Target, acetylglutamate kinase from Flavobacteriales: MKSELTIIKIGGKIISDSELLEKYLKKINQTNGNVIIVHGGGNIANDYFKKNNIPVKMINGRRITDKIAIEKLVMLYSGKINKNIISKLNKSEKKYIGLSGVDSKVILSKKREIKEVDYGFVGDITSINGIFLKLLIDNNIYPVICPITADKNGLLLNTNADTIATKVAIEMSKYYNLRLLYCFDKSGVLENNKVIKRINYHDYLNLLKNKTIKDGMIPKIENAFDSIKNGVKKVYIGDINIFENPNNSTEICLS

Starting binder, a nanobody (VHH) of 124 residues: QVQLVESGGGLVQAGGSLRLSCAASRRIDDFRIMAWFRQAPGKEREFVAKIRLIVGYPTYGDSVKGRFTISRDKGKNTVYLQMDSLKPEDTAVYYCAAGLEPFNTDSAGGFDYWGQGTQVTVSS

Structure prediction before any mutation:
């Protein structure tokens, strides 16, 4: 019988709010069981780039990441943000390790090809080393993964944090009973200011038709479906209350 | 390597119909979105229609809404564009596109793979 593993994606608004981040990390430390944390950091990166006169450009949901930008993102994501999260987590007896995809080649990517848009140093994930992550977890060492990856030659790449969380969950479902939590600033997927408790394919189609969901929620829900289709047991979308009772949030399901 | 091959283009009289096909070299379940774009001589590439593959949900550009229908056949790894009530203004090269990620985009830059295009000519 497989052990349980919870993968928690912490959204950028949570990361940029120090008090809210501390509340989230405290809840995670109080939760029994195996965990992987995946974090973003786009709001902090945007503030840093503005302060340093580095342009911020987003096209089709991807950050244009030139050579200067990737160097700064590596420092911010792998250093400042990741180690700050570890520092706050170390208030408990649980053991955490800060990782990027480049560490032990745990997440390999390929630089996105130049077609119509040159995204620069942006990676599309090609593989996840689930055995390495399993080694850590089975020794009670819990990864905290930042959104930096690398190609097979060590070229550092910016990679979407939701995509990392999704693909890590799919890979780790081979070894664990996987629960995936997308944590952000809202209590779940909302309809008329009320949380929708469950969304299956039929519900999703109706929500698209009546325009209840839009923009950034669409990729989040579709990534959730992809994860369940590929072996993840449960996927929830919500805020901090997800840790007390996941049923207060939105569950994505196939049926 | 992914290949997208459009077919079904040709010459048609105004008011007529034409059905375009886009055959993918691998399962279309590997993509999140497939779409049709078109480009008339001297104009920028224009969004025509897209389909969100996981649930088959279509979206149309304003100029073709009500006249064109996008659909999929997972068994044949093919996406179709049924074009009815054709107008001379629909004359263009029609391109198939596919996206690996589930972004909500009508922009050509949001798509990862492109076909070579098929000519549609609508005569008066």
């Amino acid at each position: 019988m497989k052990s349980e593993l919870t993968i928690i994606k912490i959204g950028g608004k949570i990361i940029s709010d120090s008090e809210l981040l501390e509340k989230y990390l405290k809840k995670i430390n109080q939760t029994n069981g195996n965990v992987i944390i995946v974090h973003g950091g786009g709001n902090i990166a945007n503030d840093y780039f503005k302060k340093n006169n580095i342009p911020v450009k987003m096209i089709n949901g991807r950050r244009i990441t030139d050579k200067i930008a990737i160097e700064k993102l590596v420092m911010l994501y792998s250093g400042k943000i990741n180690k700050n999260i570890i520092s706050k987590l170390n208030k408990s007896e649980k053991k955490y390790i800060g990782l990027s995809g480049v560490d032990s080649k745990v997440i390999l990517s390929k630089k996105r090809e130049i077609k119509e848009v040159d995204y620069g140093f942006v990676g599309d994930i090609t593989s996840i080393n689930g055995i390495f992550l399993k080694l850590l977890i089975d020794n009670n060492i819990y990864p905290v993964i930042c959104p930096i990856t690398a190609d097979k030659n060590g070229l550092l790449l910016n990679t979407n944090a939701d995509t990392i969380a999704t693909k890590v969950a799919i890979e780790m479902s081979k070894y664990y009973n996987l629960r995936l939590l997308y944590c952000f600033d809202k209590s779940g997927v909302l309809e008329n200011n009320k949380v929708i408790k469950r969304i299956n394919y039929h519900d999703y189609l109706n929500l698209l038709k009546n325009k209840t969901i839009k923009d950034g929620m669409i990729p989040k829900i579709e990534n959730a479906f992809d994860s369940i289709k590929n072996g993840v047991k449960k996927v929830y979308i919500g805020d901090i209350n997800i840790f007390e009772n996941p049923n207060n949030s939105t569950e994505i399901c196939l049926s | 390597q992914v290949q997208l091959v459009e077919s079904g283009g040709g010459l048609v009289q105004a008011g007529g119909s034409l059905r375009l096909s886009c055959a993918a070299s691998r399962r279309i379940d590997d993509f999140r979105i497939m779409a049709w774009f078109r480009q008339a001589p001297g104009k920028e590439r224009e969004f025509v229609a897209k389909i969100r593959l996981i649930v088959g949900y279509p979206t149309y550009g304003d100029s073709v809404k009500g006249r064109f229908t996008i659909s999929r056949d997972k068994g044949k790894n093919t996406v179709y564009l049924q074009m009815d009530s054709l107008k001379p203004e629909d004359t263009a090269v029609y391109y198939c596109a596919a996206g690996l990620e589930p972004f909500n985009t009508d922009s050509a830059g949001g798509f990862d793979y492109w076909g070579q295009g098929t000519q549609v000519t609508v005569s008066s």

Residues are numbered sequentially along each chain, with no antibody numbering scheme. The site on the target has two parts. One is helical: a largely hydrophobic patch of Y201, Y204, L205, L208, I218, P219 and F225, bordered by the polar K209, E222, N223, D226 and K229. The other is made of loop and strand residues, among them N60, R62, R112, K115, E116, Y119 and D124. The nanobody's CDR1 and CDR2 face the helices, while CDR3 spans both parts.

Every structure and binding outcome here is a computational prediction, not a measurement. Each trial mutates the parent, meaning the best binder so far, and is judged against it.

## Trial 1: I54L+F103I

I54L+F103I is predicted to boost binding. In CDR2, I54 lies against the target's Y201, E222 and F225; leucine keeps these neighbors and also reaches Y204. In CDR3, F103 rests on the target's G61, R62 and P219, whereas isoleucine only grazes P219. The salt bridge to target R112 also passes from binder D112 to binder E101.

Leucine branches farther from the backbone than isoleucine and may fit the aromatic patch better, but neither mutation can be credited alone. Both are carried forward in the new parent.

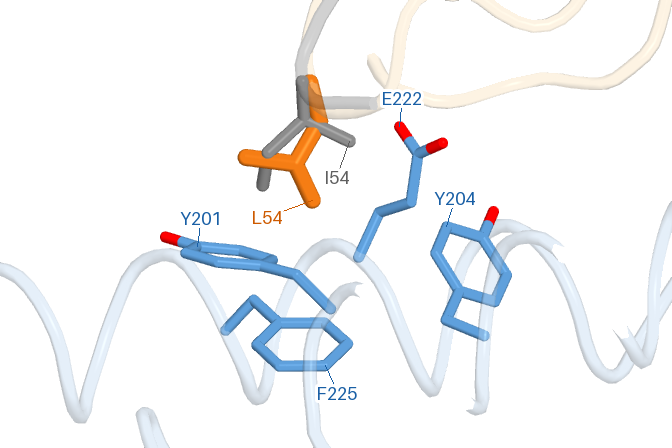
I54L beside target Y201, Y204, E222 and F225, with the old side chain in gray, the new one in orange and target residues in blue. Dashes in these pictures mark polar contacts in a single prediction; the discussion ignores those that don't recur across predictions.

## Trial 2: V55R

V55R brings a large predicted loss. V55, in CDR2, nestles among the target's Y201, Y204 and L205, and with arginine there the binder has no reliable modelled placement. A long, charged side chain is probably hard to accommodate on a greasy surface that suits a compact one. The parent keeps V55.

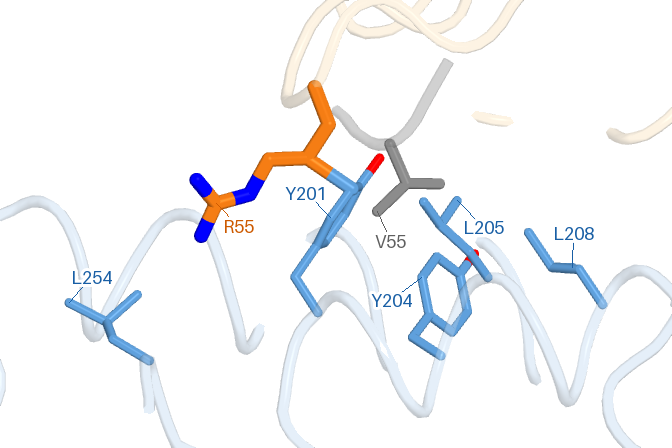
V55R, with target Y201, Y204, L205 and L208 nearby.

## Trial 3: Y57V

Y57V is computed to be strongly unfavorable. The CDR2 tyrosine lies across the target's L205, L208 and K209 and hydrogen bonds to the L208 backbone. Valine still meets the leucines but loses both K209 and the hydrogen bond. Hydrophobic character alone is evidently not enough, and the reach of the broad ring may matter, although this mutation removes ring and hydroxyl together. Y57 stays.

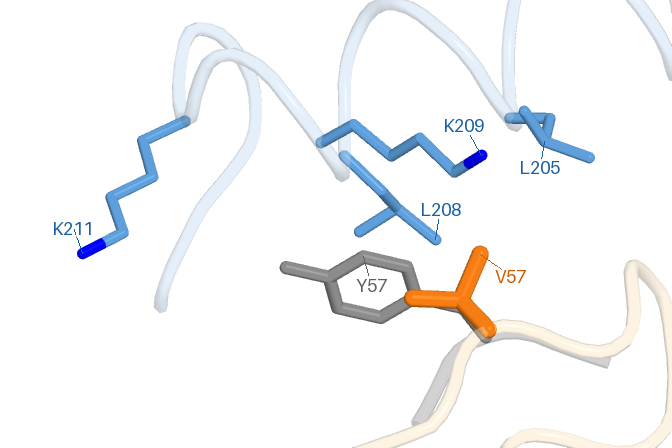
Y57V near target L205, L208 and K209.

## Trial 4: Y57W+P102K

Y57W+P102K is predicted to diminish binding sharply. In the parent, Y57 covers the target's L205, L208 and K209, and P102 in CDR3 sits against target P219 and E222. The variant yields no trustworthy complex, so its contacts cannot be read. Tryptophan may be too bulky, or lysine may spoil the close fit of the proline; the pair does not tell us which. Neither is kept.

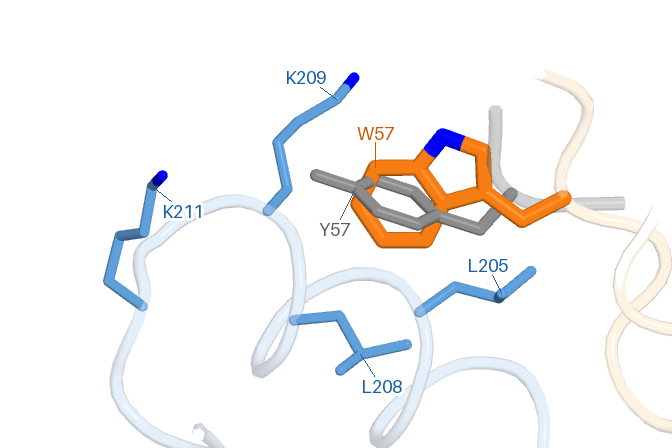
Y57W, drawn with target L205, L208 and K209.

## Trial 5: R32K+E101N

For R32K+E101N, the result is a large predicted loss. R32 in CDR1 forms a salt bridge with target D226, while lysine merely touches E222. E101 in CDR3 pairs with target R62 and R112, though it also lies near the like charge of D124. Asparagine removes that repulsion along with the salt bridges, leaving a backbone hydrogen bond to R62.

The changes spread. Binder Y57 loses its hydrogen bond, and P102 leaves target P219 and E222, while binder G109 and D112 find partners in target N60 and R62. This suggests a shifted pose, which either mutation could cause. The parent is unchanged.

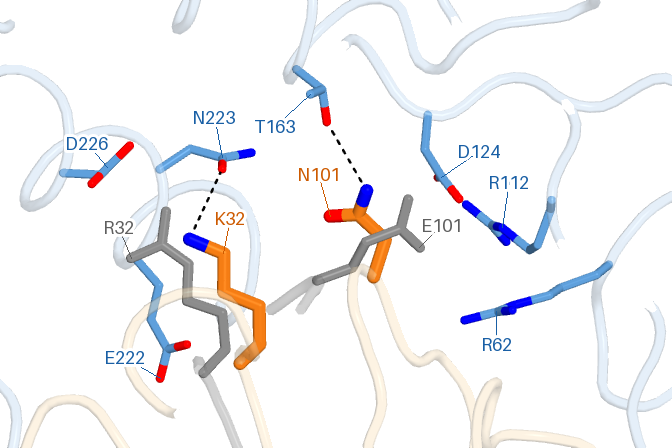
R32K+E101N among target R62, R112, D124, E222 and D226.

## Trial 6: R32H

R32H gives a predicted gain. Histidine gives up arginine's salt bridge with target D226 but still touches that residue, and it adds contact and a hydrogen bond with E222. Nearby, the backbone of binder D29 hydrogen bonds to target K229, and P102 reaches N223. Binder L54 slips off Y204, and the bridge to target R112 returns from E101 to D112.

A short polar ring plausibly lets CDR1 settle closer to the helix than a long side chain does. Note that a salt bridge is not automatically the best choice opposite an acidic surface. H32 joins the parent.

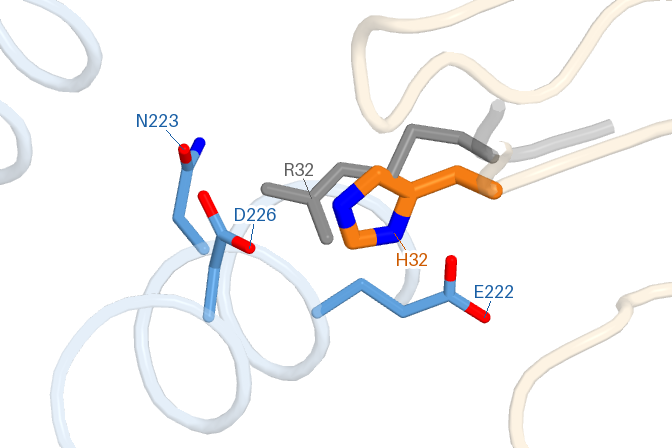
R32H facing target E222, N223 and D226.

## Trial 7: A108G

A108G leaves predicted binding essentially unchanged. The methyl group of A108, in CDR3, touches the target's E116, and glycine barely reaches it. Such a small contact with a charged loop residue seems to contribute little. With no advantage to glycine, the parent retains A108.

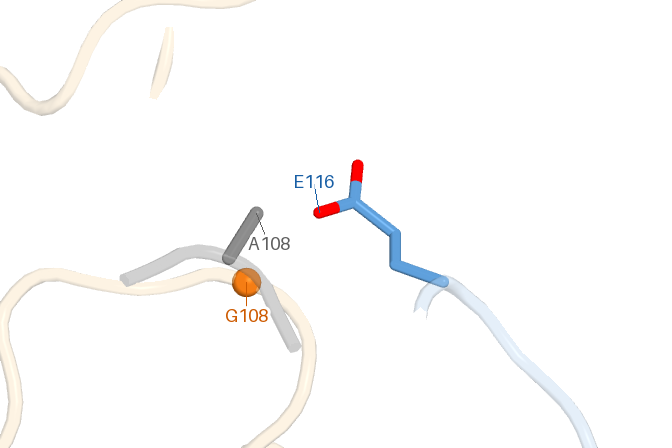
A108G next to target E116.

## Trial 8: R52V+G109E

R52V+G109E is computed to be highly unfavorable. R52 in CDR2 lies along the target's I218 and forms a salt bridge with E222. G109 in CDR3 skims target N60, E116, V117 and Y119. No dependable pose emerges for the variant. Valine cannot supply the ion pair, and glutamate would add bulk and negative charge near E116, so either could be responsible. Both are dropped.

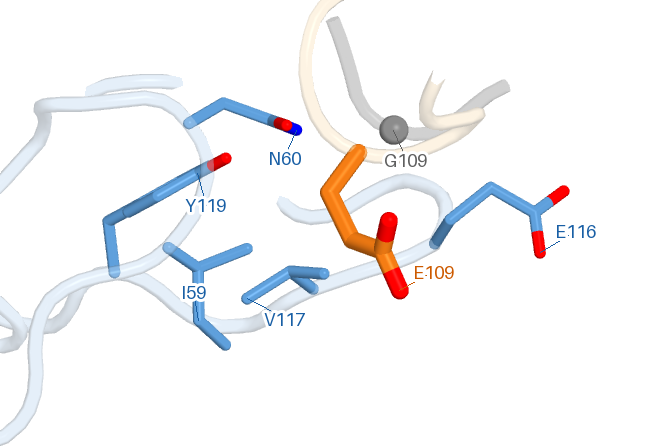
G109E amid target N60, E116, V117 and Y119.

## Trial 9: R52E

R52E on its own produces a large predicted loss. Again the binder cannot be placed with confidence. In the parent's pose, glutamate would put a negative charge opposite target E222, turning attraction into repulsion, and would offer less chain to lie against I218. Arginine appears to suit this spot because it combines a long aliphatic stem with a positive tip. R52 remains.

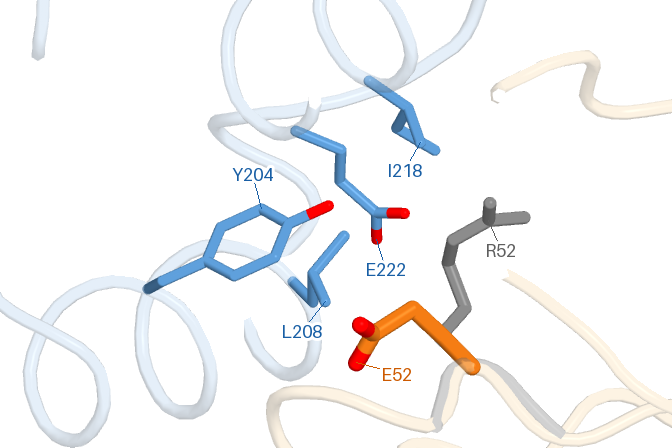
R52E laid onto the earlier design's pose, with target Y204, L208, I218 and E222.

## Trial 10: P102F

P102F is predicted to diminish binding greatly. Proline fits against the target's P219, E222 and N223; phenylalanine keeps P219 but trades the others for I218. Binder D29, H32 and L54 lose their respective contacts with target K229, D226 and E222. New contacts from binder R52 to L208, L54 to Y204 and E101 to R112 do not compensate.

The large ring probably levers the binder away from the acidic side of the helix, and the loop may also miss proline's rigidity. The parent holds on to P102.

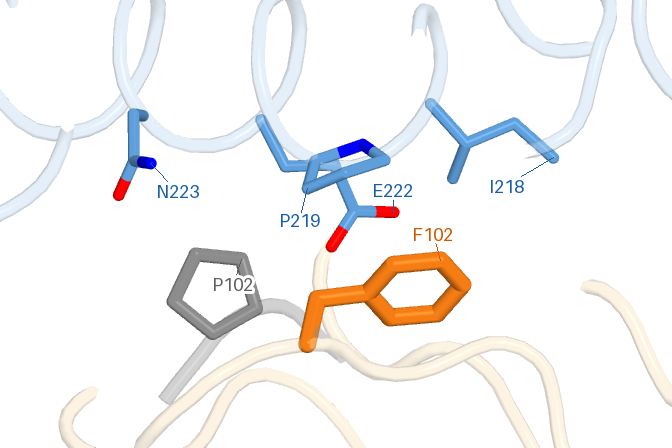
P102F against target I218, P219, E222 and N223.

## Trial 11: Y57F+G110H

Y57F+G110H results in a predicted loss. Phenylalanine preserves the contacts with target L205, L208 and K209, without the hydrogen bond. G110, in CDR3, only brushes target N60 and R62, whereas histidine presses against both and hydrogen bonds to Y119. Binder S107 also gains a hydrogen bond to N60.

On the helical side, however, binder D29, H32 and P102 lose touch with K229, D226 and N223, respectively. Added contacts at one end of an interface may come at a cost to the other, though this trial alone cannot apportion the blame. Neither mutation is adopted.

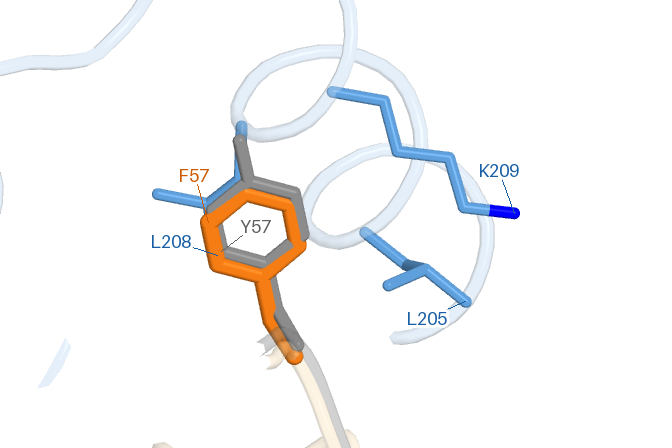
Y57F alongside target L205, L208 and K209.

## Trial 12: I103L

I103L is computed to be about neutral. Isoleucine makes glancing contact with the target's R62 and P219, and leucine leans more fully on R62. Binder L54 regains target Y204 and E101 regains R112, while H32 loses D226 and P102 loses N223. These exchanges seem to cancel, suggesting that either aliphatic shape will do. The parent continues with I103.

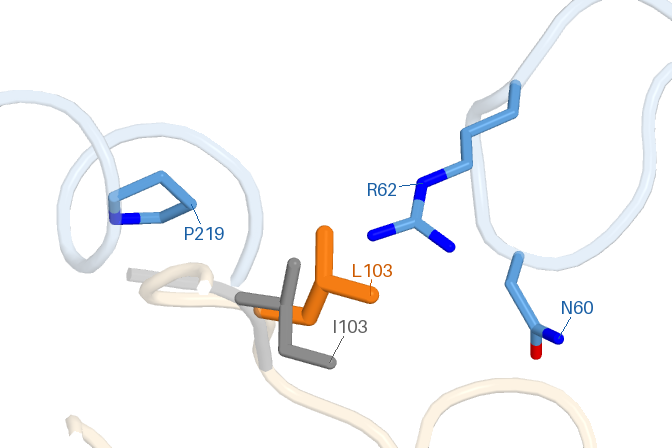
I103L near target N60, R62 and P219.

## Trial 13: H32R+P102A

H32R+P102A is predicted to diminish binding. Arginine restores the salt bridge to target D226 but forfeits histidine's hydrogen bond to E222. Alanine keeps target P219 and E222 without reaching N223, and binder D29 loses its hydrogen bond to K229.

These changes largely undo those of trial 6, so the return to arginine could explain the result, and the separate effect of alanine is unknown. H32 and P102 both stay.

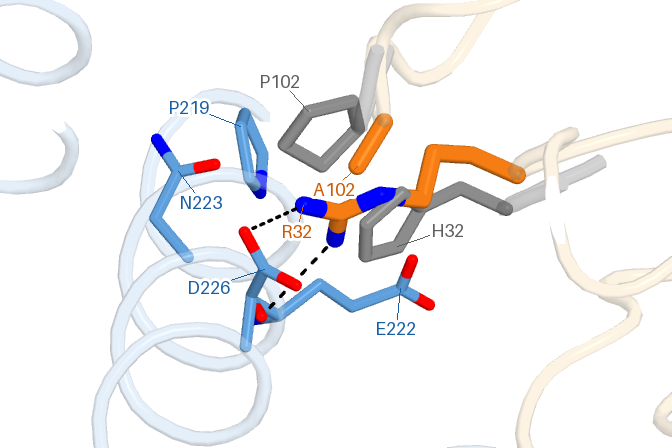
H32R+P102A with target P219, E222, N223 and D226.

## Trial 14: D29A

D29A makes no appreciable difference to predicted binding. D29, in CDR1, hydrogen bonds to target K229 through its backbone, while alanine is only just within reach of that lysine. Binder E101 picks up a salt bridge with target R112. The K229 bond thus appears dispensable, perhaps more a sign of how CDR1 sits than a source of stability. The parent keeps D29.

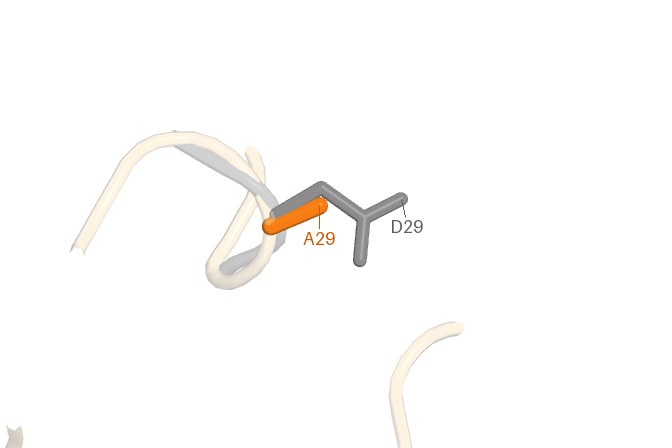
D29A, with no target residue close enough to be drawn.

## Trial 15: R52E+T105P

With R52E+T105P comes a large predicted loss. The parent's R52 pairs with target E222, and T105 in CDR3 hydrogen bonds to target N60. Neither replacement can make the same interaction, and the modelled complex is too uncertain to interpret. Since R52E alone has a similarly severe effect, we learn little about T105P. Both are discarded.

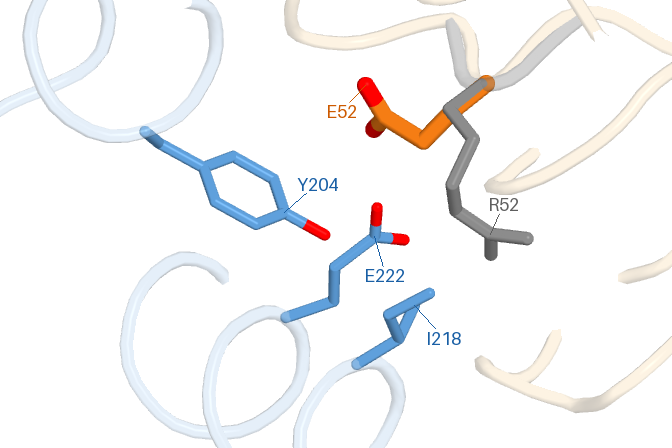
R52E placed on the earlier design's pose, beside target Y204, I218 and E222.

## Trial 16: Y57F

Y57F alone is predicted to leave binding about the same. The ring still covers target L205, L208 and K209, and only the hydrogen bond to the L208 backbone disappears. Set beside Y57V, this implies that the ring matters much more than the hydroxyl. It also points to G110H, alone or in combination, as the likely source of the loss in trial 11. The parent retains Y57.

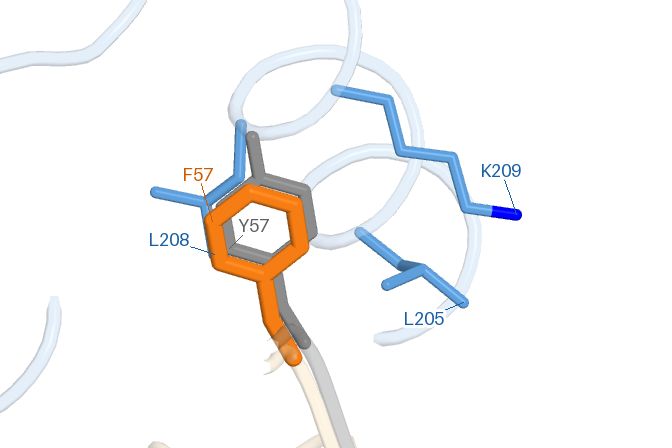
Y57F over target L205, L208 and K209.

## The best design

The best design carries R32H+I54L+F103I, from trials 1 and 6. Its interface is modelled with confidence, and it shows a large predicted gain over the starting nanobody.

Final sequence: QVQLVESGGGLVQAGGSLRLSCAASRRIDDFHIMAWFRQAPGKEREFVAKIRLLVGYPTYGDSVKGRFTISRDKGKNTVYLQMDSLKPEDTAVYYCAAGLEPINTDSAGGFDYWGQGTQVTVSS

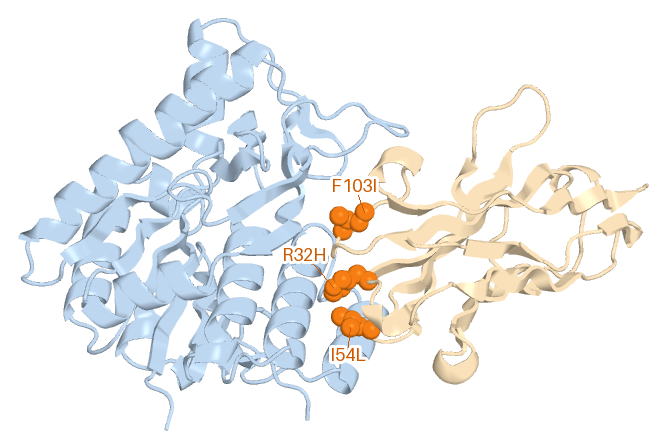
The whole final complex, with the target in pale blue, the binder in pale orange and side chains that differ from the start as orange spheres.

## What the target wants

The predictions favor a binder anchored on the helices. CDR2 covers the hydrophobic patch with leucine at 54, compact valine at 55, and tyrosine or phenylalanine at 57. Target E222 is the polar hub, taking a salt bridge from binder R52 and a hydrogen bond from H32, with P102 fitted alongside.

Binder positions 29, 103 and 108 tolerate the modest substitutions tried. Binder T105, D112 and the framework residue R45 meet target N60, R112 and E116, respectively, but their individual worth is untested.

The predictions argue against a negative charge at 52, a long charged side chain at 55, a small one at 57 and a bulky ring at 102. Less firmly, they discourage enlarging G110. Overall, they favor a close fit to the helices over extra contacts that disturb it.